# Designing a minibinder for an anthozoan P2X7 intracellular domain protein

A surface that mixes hydrophobic side chains with lysine and arginine poses a double problem: a binder must cover the nonpolar parts while providing partners or solvent for the charges. Here that surface belongs to a P2X purinoreceptor 7 intracellular domain-containing protein from Anthozoa, and the binder is a helical miniprotein of 63 residues. Every structure described, and every gain, loss or tie, is a computational estimate rather than a measurement.

Target sequence: MDEIHENQLSEVLPYQFEPKPDQNSNCSEYFTDSESQSSSNEDIGMKAFEAANAWRLDSLKWCHCGNCAVHNKVIENFCCKEKSLEYDEYDSLLSQAEEAGHQCLTCLPEFAENMLSQTVLKIDVCRYLEENWPLGDEDIERTHKLYHLVAYQRCSRWIFQILGKKRRRPFSSCIYAKIRQQFASPDGLYYTF

Starting binder: SEEKIEKAYNIIMDYDDLEEIKEQLEKAGVLDKEIIEEMMFFLEIFGENAYYFPYDIVVLVLN

Predicted starting complex, target first:
Amino acid sequence: MDEIHENQLSEVLPYQFEPKPDQNSNCSEYFTDSESQSSSNEDIGMKAFEAANAWRLDSLKWCHCGNCAVHNKVIENFCCKEKSLEYDEYDSLLSQAEEAGHQCLTCLPEFAENMLSQTVLKIDVCRYLEENWPLGDEDIERTHKLYHLVAYQRCSRWIFQILGKKRRRPFSSCIYAKIRQQFASPDGLYYTF
Amino acid sequence: SEEKIEKAYNIIMDYDDLEEIKEQLEKAGVLDKEIIEEMMFFLEIFGENAYYFPYDIVVLVLN
């Protein structure tokens, strides 16, 4: 029994011996750590994870921060207060928000200033356009899409600072909700500036 | 439409290697070559830093 799942909140896990005796037969895999070998075995674990958490798609009962939304994918439907139990980085930011009288880390001023500001994000977007993309007429639409990705990339650095090569650390629902609302559509007011 | 989006998202989630993702997207036959190239552009920018690739980005690229 060589399970490394002692940090069983999220980054653990291959599976099945899962103690969460009831809800998650192999759950300790909350599904945030995909550093192990990515084989088709992950498809089985992902299916079980989605089934165990499908109830999150039906309501916001799991939201305790007040800023979550229901997103289409189960893995995107976790509250920042749940993430804070799994990640010290979330706990630190959430503690700062609570000291300022807020219940959600997206209420911290640096979240809006760094992840929702087109002026700030444009600096990164322009760098990517110069290095990776010849510009043409269709590049205007791609530029709009880059604001989404840059916002996500900056948010990852804001929370975790250095990720290494681990994949699949989804954000809390409130983060997705704020970023998606801010950059909803090319026709949105934000994009027409 | 939604079926294409789900297929592409699942391929992106099922494979770790960018070239294998490209091959699987091509094999699936549900996306045009130009759309696959656009998807690979976004994946190359952000995929190697271990980011979860958000579902809305897949929707944006395919629409």
């Amino acid at each position: 029994m060589d399970e490394i799942h002692e940090n069983q909140l999220s980054e653990v896990l291959p599976y099945q011996f899962e103690p969460k005796p009831d809800q998650n037969s192999n759950c300790s895999e909350y599904f945030t750590d995909s550093e192990s070998q990515s084989s088709s075995n992950e498809d089985i674990g992902m299916k079980a994870f989605e089934a165990a958490n499908a109830w999150r798609l039906d309501s916001l009962k799991w939201c305790h921060c007040g800023n979550c939304a229901v997103h289409n994918k189960v893995i995107e439907n976790f509250c920042c207060k749940e993430k804070s139990l799994e990640y010290d980085e979330y706990d630190s930011l959430l503690s700062q928000a609570e000291e300022a009288g807020h219940q959600c880390l997206t209420c911290l001023p640096e979240f809006a200033e760094n992840m929702l500001s087109q002026t700030v994000l444009k600096i990164d977007v322009c760098r990517y356009l110069e290095e990776n993309w010849p510009l043409g007429d269709e590049d205007i639409e791609r530029t709009h899409k880059l604001y989404h990705l840059v916002a996500y990339q900056r948010c990852s650095r804001w929370i975790f600072q250095i990720l290494g090569k681990k994949r699949r650390r989804p954000f809390s629902s409130c983060i997705y909700a704020k970023i998606r609302q801010q950059f909803a559509s090319p026709d949105g007011l934000y994009y027409t500036f | 439409s939604e079926e294409k989006i789900e297929k592409a998202y699942n391929i992106i989630m099922d494979y770790d290697d960018l070239e294998e993702i490209k091959e699987q997207l091509e094999k699936a036959g549900v996306l045009d070559k130009e759309i696959i190239e656009e998807m690979m552009f976004f994946l190359e920018i952000f995929g190697e830093n271990a980011y979860y690739f958000p579902y809305d980005i897949v929707v944006l690229v395919l629409n």

Each variant carries one binder mutation and is compared with the template, the best design so far. The starting binder is the first template.

## Helix 1 and the central helices

E2Q, near the beginning of helix 1, is predicted to be harmless. Neither glutamate nor glutamine keeps a steady contact with the target, so removing the charge probably matters little here. The template is unchanged.

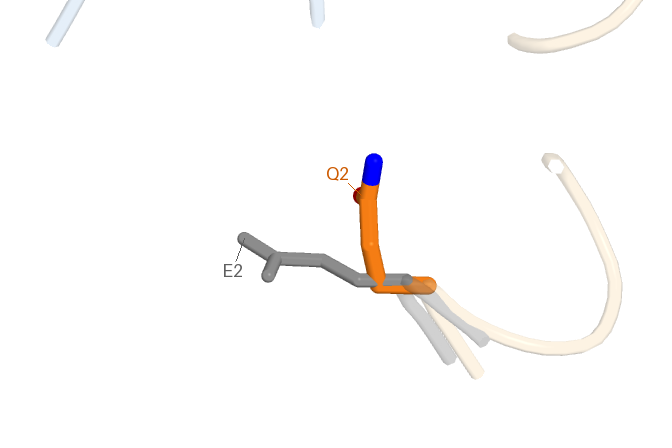
Close-up of E2Q, with the old side chain gray and the new one orange; target residues, blue in these views, are too distant to be drawn. Dashes in these pictures mark polar contacts in a single prediction; a bond that most other predictions lack is treated as absent in the text.

Y51K, in helix 4, comes out level with the template in the prediction. The tyrosine rests against target Q153, S156 and L163, whereas the lysine only grazes target R168. The binder shifts: its Y52 gains contact with target R169, while its I12 loses a backbone hydrogen bond to target R168 and its A50 leaves target K165 and K166. The new pose may offset the loss of the ring, but the template keeps tyrosine.

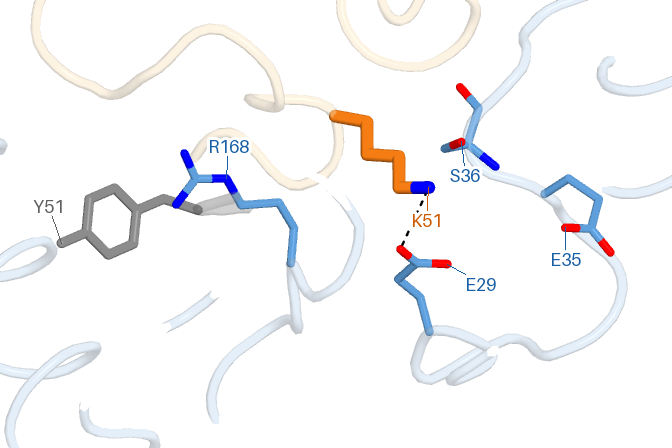
Y51K with target E29, E35, S36 and R168, the old binder laid onto the new pose.

I45L, in helix 3, is expected to make no real difference. Leucine preserves isoleucine's contact with target Y128, reaches target L149 and makes a backbone hydrogen bond to target Q153. Meanwhile, binder E38 loses its salt bridge to target R142. Either aliphatic shape appears to suit this nonpolar patch, and isoleucine stays.

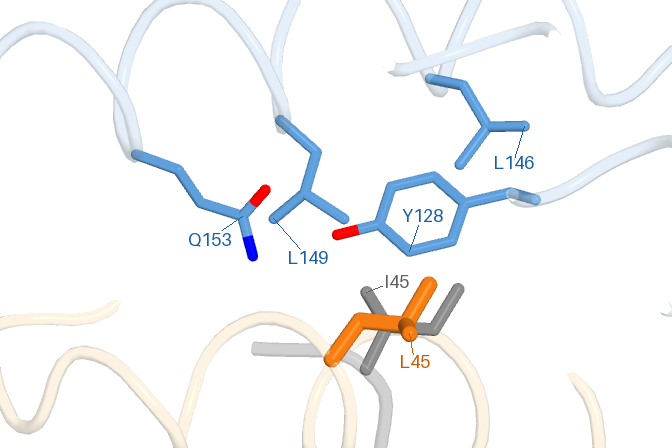
I45L with target Y128, L146, L149 and Q153.

E38G, also in helix 3, is predicted to impair binding and is discarded. The glutamate forms salt bridges with target R142 and K145; with glycine, the binder cannot be placed reliably. Glycine removes the whole side chain and tends to destabilize helices, so this variant alone cannot show whether the charge matters.

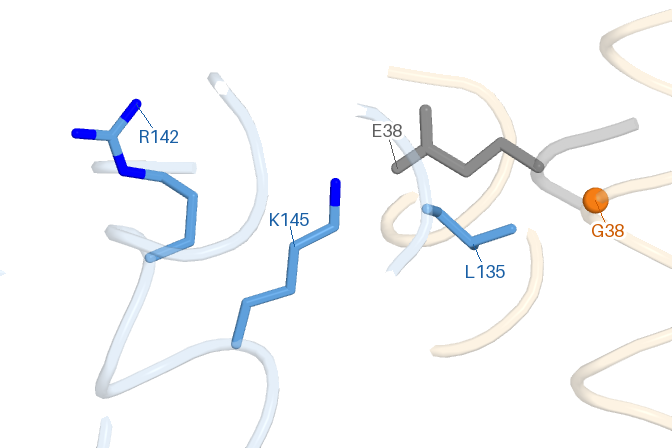
E38G with target L135, R142 and K145.

With A50L in helix 4, the variant is inferior by the score, and alanine is retained. The alanine nestles against the target loop at K165, K166 and R167, while leucine only brushes K166, R167 and R168. The larger side chain probably cannot sit as close to this charged loop.

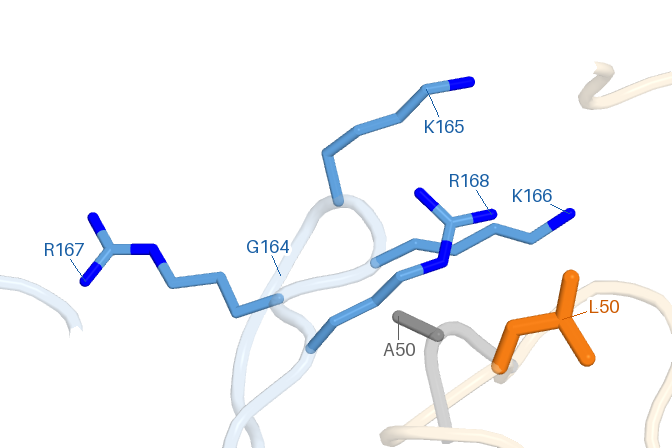
A50L with target G164, K165, K166, R167 and R168.

The prediction for D14E, in helix 1, is a tie. Aspartate lies near the like charge of target D43, and the longer glutamate meets target E42 instead. The pose shifts, bringing binder Y51 against target R169. One acidic neighbor replaces another, which may explain the lack of benefit, and the template stands.

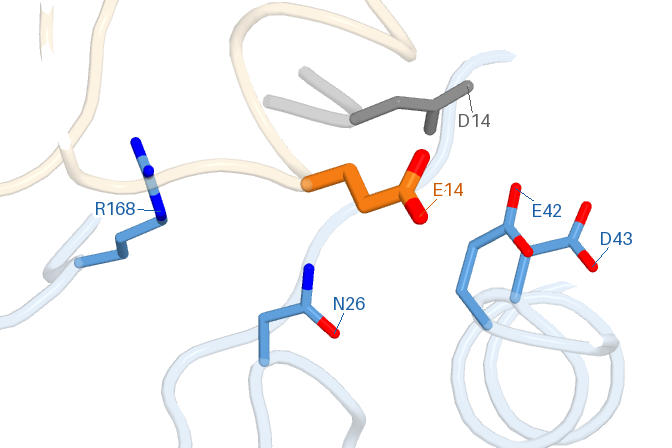
D14E with target N26, E42, D43 and R168.

## Helices 5 and 3 along the target's helical face

I57H, in helix 5, is expected to hurt badly. Isoleucine fits against target H148, L149 and Y152, but the histidine variant has no dependable binding pose. A flat, polar ring is probably a poor substitute for a branched hydrocarbon on this largely nonpolar surface. The mutation is dropped.

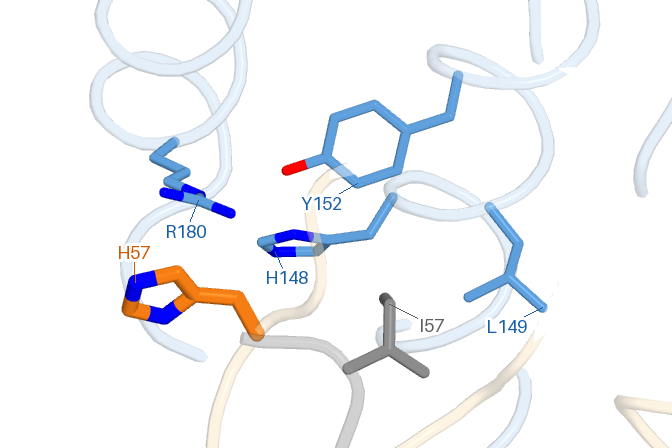
I57H with target H148, L149, Y152 and R180, the variant laid onto the template's pose.

E38N, in helix 3, is about equal to the template by the score and is not adopted. Asparagine replaces the salt bridges to target R142 and K145 with a hydrogen bond to R142, and binder A50 loses contact with target K165 and K166. Taken with E38G, this suggests that a negative charge is dispensable here, provided a polar side chain remains.

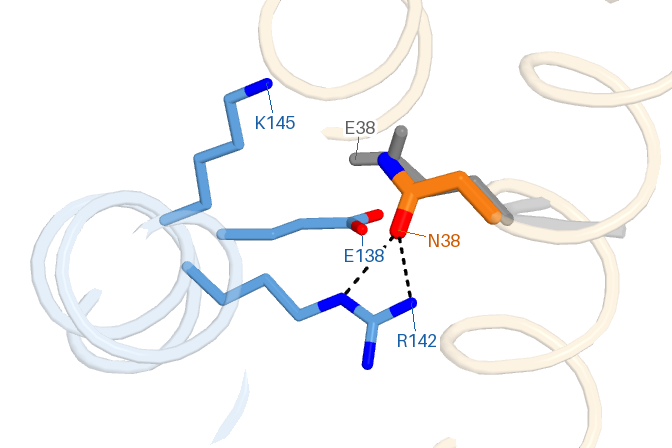
E38N with target E138, R142 and K145.

D56K, in helix 5, comes out far behind in the prediction. The aspartate lies against target Y152 and R180, hydrogen-bonding to the tyrosine and forming a salt bridge with the arginine. With lysine, the binder's placement becomes uncertain. Charge reversal plausibly turns attraction to R180 into repulsion, and the template keeps aspartate.

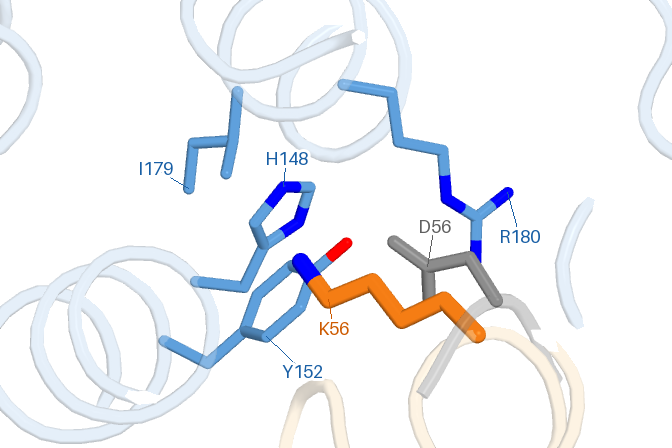
D56K with target H148, Y152, I179 and R180, the variant laid onto the template's pose.

F41M, in helix 3, is predicted to improve binding. Both side chains contact target N132 and W133, but with methionine the pose shifts. Binder I45 now reaches both residues too, and binder E38 hydrogen-bonds to target W133. E38 gives up its salt bridge to target K145, and binder A50 leaves target K166. A slimmer, flexible side chain may let the helix settle more comfortably against the tryptophan. This variant becomes the template.

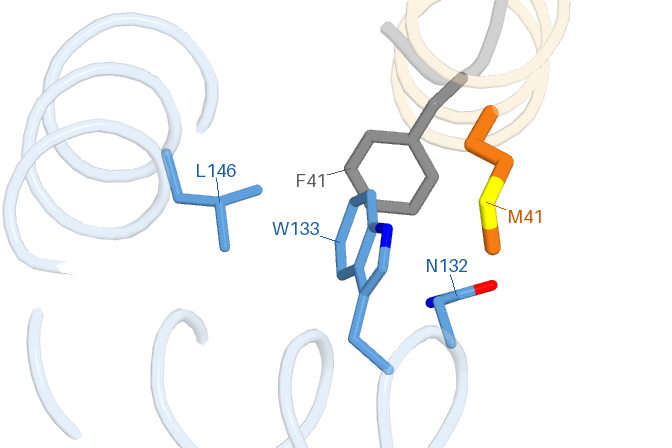
F41M with target N132, W133 and L146.

## The loop after helix 1 and the surface around target W133

D17E, in the loop following helix 1, is superior by the score and joins M41 in the template. Neither acid has a steady target contact. The pose shifts and binder Y15 loses a backbone hydrogen bond to target R168, so the contacts do not explain the gain.

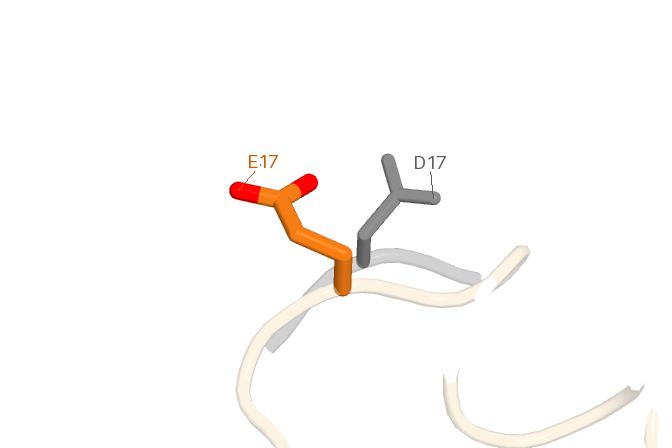
D17E, with no target residue near enough to be drawn.

M41F, which restores the original helix 3 residue while keeping E17, is predicted to be very harmful. Methionine contacts target N132 and W133, whereas phenylalanine now meets N132 and R142. Binder F42 also loses target W133, and binder I45 loses both N132 and W133, although binder E38 regains its salt bridge to target K145. The two opposite substitutions agree, suggesting that methionine helps its neighbors reach the tryptophan. M41 stays.

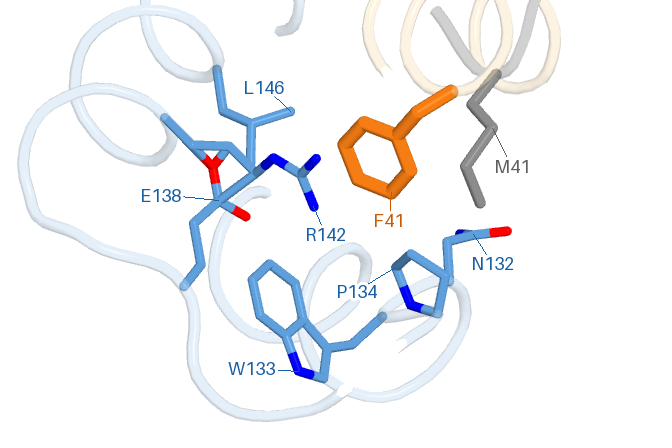
M41F with target N132, W133, P134, E138, R142 and L146.

## Helix 4 and the flanking aromatic residues

N49S, in helix 4, comes out far ahead in the prediction. Asparagine only skims target L163 and R168, while serine sits against target Q153 in a shifted pose. Backbone hydrogen bonds form from binder I12 and Y15 to target R168, and from binder D16 to target K166. In exchange, the binder loses the E38 salt bridge to target R142, the F42 contact with target W133 and the I45 contact with target L149. The smaller side chain may permit a seating that better engages the target's basic loop. S49 enters the template.

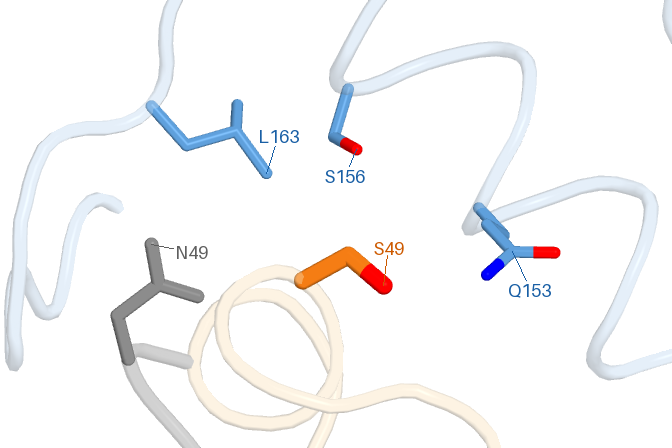
N49S with target Q153, S156 and L163, the old binder laid onto the new pose.

F42Y, in helix 3, is expected neither to help nor to hurt. Tyrosine keeps phenylalanine's contacts with target L146 and L149 but loses target K145, and binder S49 gains a hydrogen bond to target S156. The ring still covers the leucines, which probably makes the hydroxyl tolerable. The template retains phenylalanine.

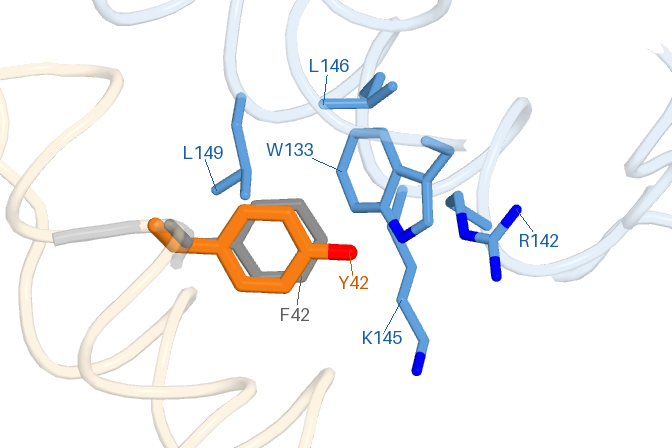
F42Y with target W133, R142, K145, L146 and L149.

Y9N, in helix 1, is predicted to impair binding severely and is rejected. Tyrosine lies against target K73, and the asparagine variant yields no trustworthy pose. An aromatic ring can cover the hydrocarbon stem of a lysine, as a short amide cannot; it may also support the binder's own fold.

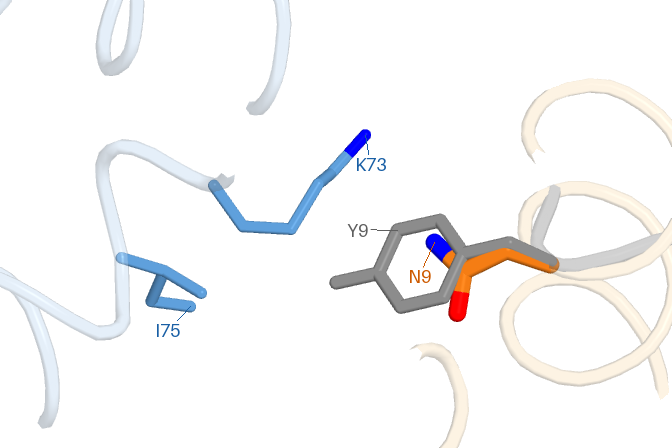
Y9N with target K73 and I75, the variant laid onto the template's pose.

## The assembled interface

The best design carries D17E, F41M and N49S. It comes out far ahead of the starting binder in the prediction, and its interface is modelled with confidence.

Final binder: SEEKIEKAYNIIMDYDELEEIKEQLEKAGVLDKEIIEEMMMFLEIFGESAYYFPYDIVVLVLN

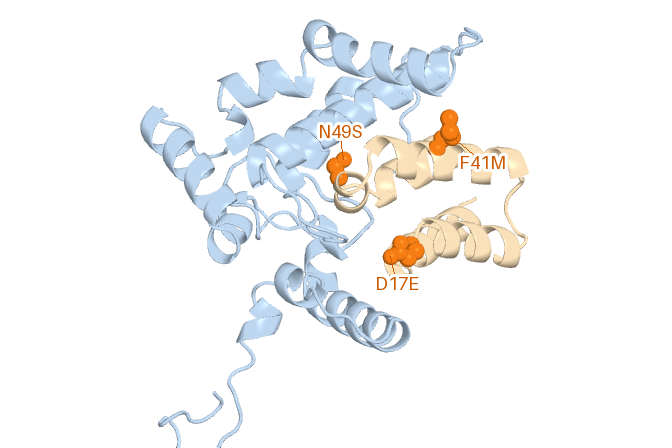
The final complex, with the target pale blue, the binder pale orange and side chains that differ from the start shown as orange spheres.

The predictions favor a hydrophobic center, with binder F42, I45, F46 and I57 together covering target Y128, L146 and L149. Position 41 does better with methionine than phenylalanine beside target W133, while tyrosine at 42 and leucine at 45 are tolerated. Binder Y52, F53, Y55 and L60 extend the modelled interface, although no variant tests them.

Around this center, the predictions favor aspartate at binder position 56 facing target Y152 and R180, tyrosine at 9 against target K73, and a polar side chain at 38 near target R142 and K145. Small residues are preferred at 49 and 50, and the binder's backbone at 12, 13, 15 and 16 supplies hydrogen bonds to the target's basic loop. Glutamate is favored at 17 for reasons that remain unclear. The changes to avoid are, above all, lysine at 56, histidine at 57, asparagine at 9 and a return to phenylalanine at 41, followed by glycine at 38 and leucine at 50.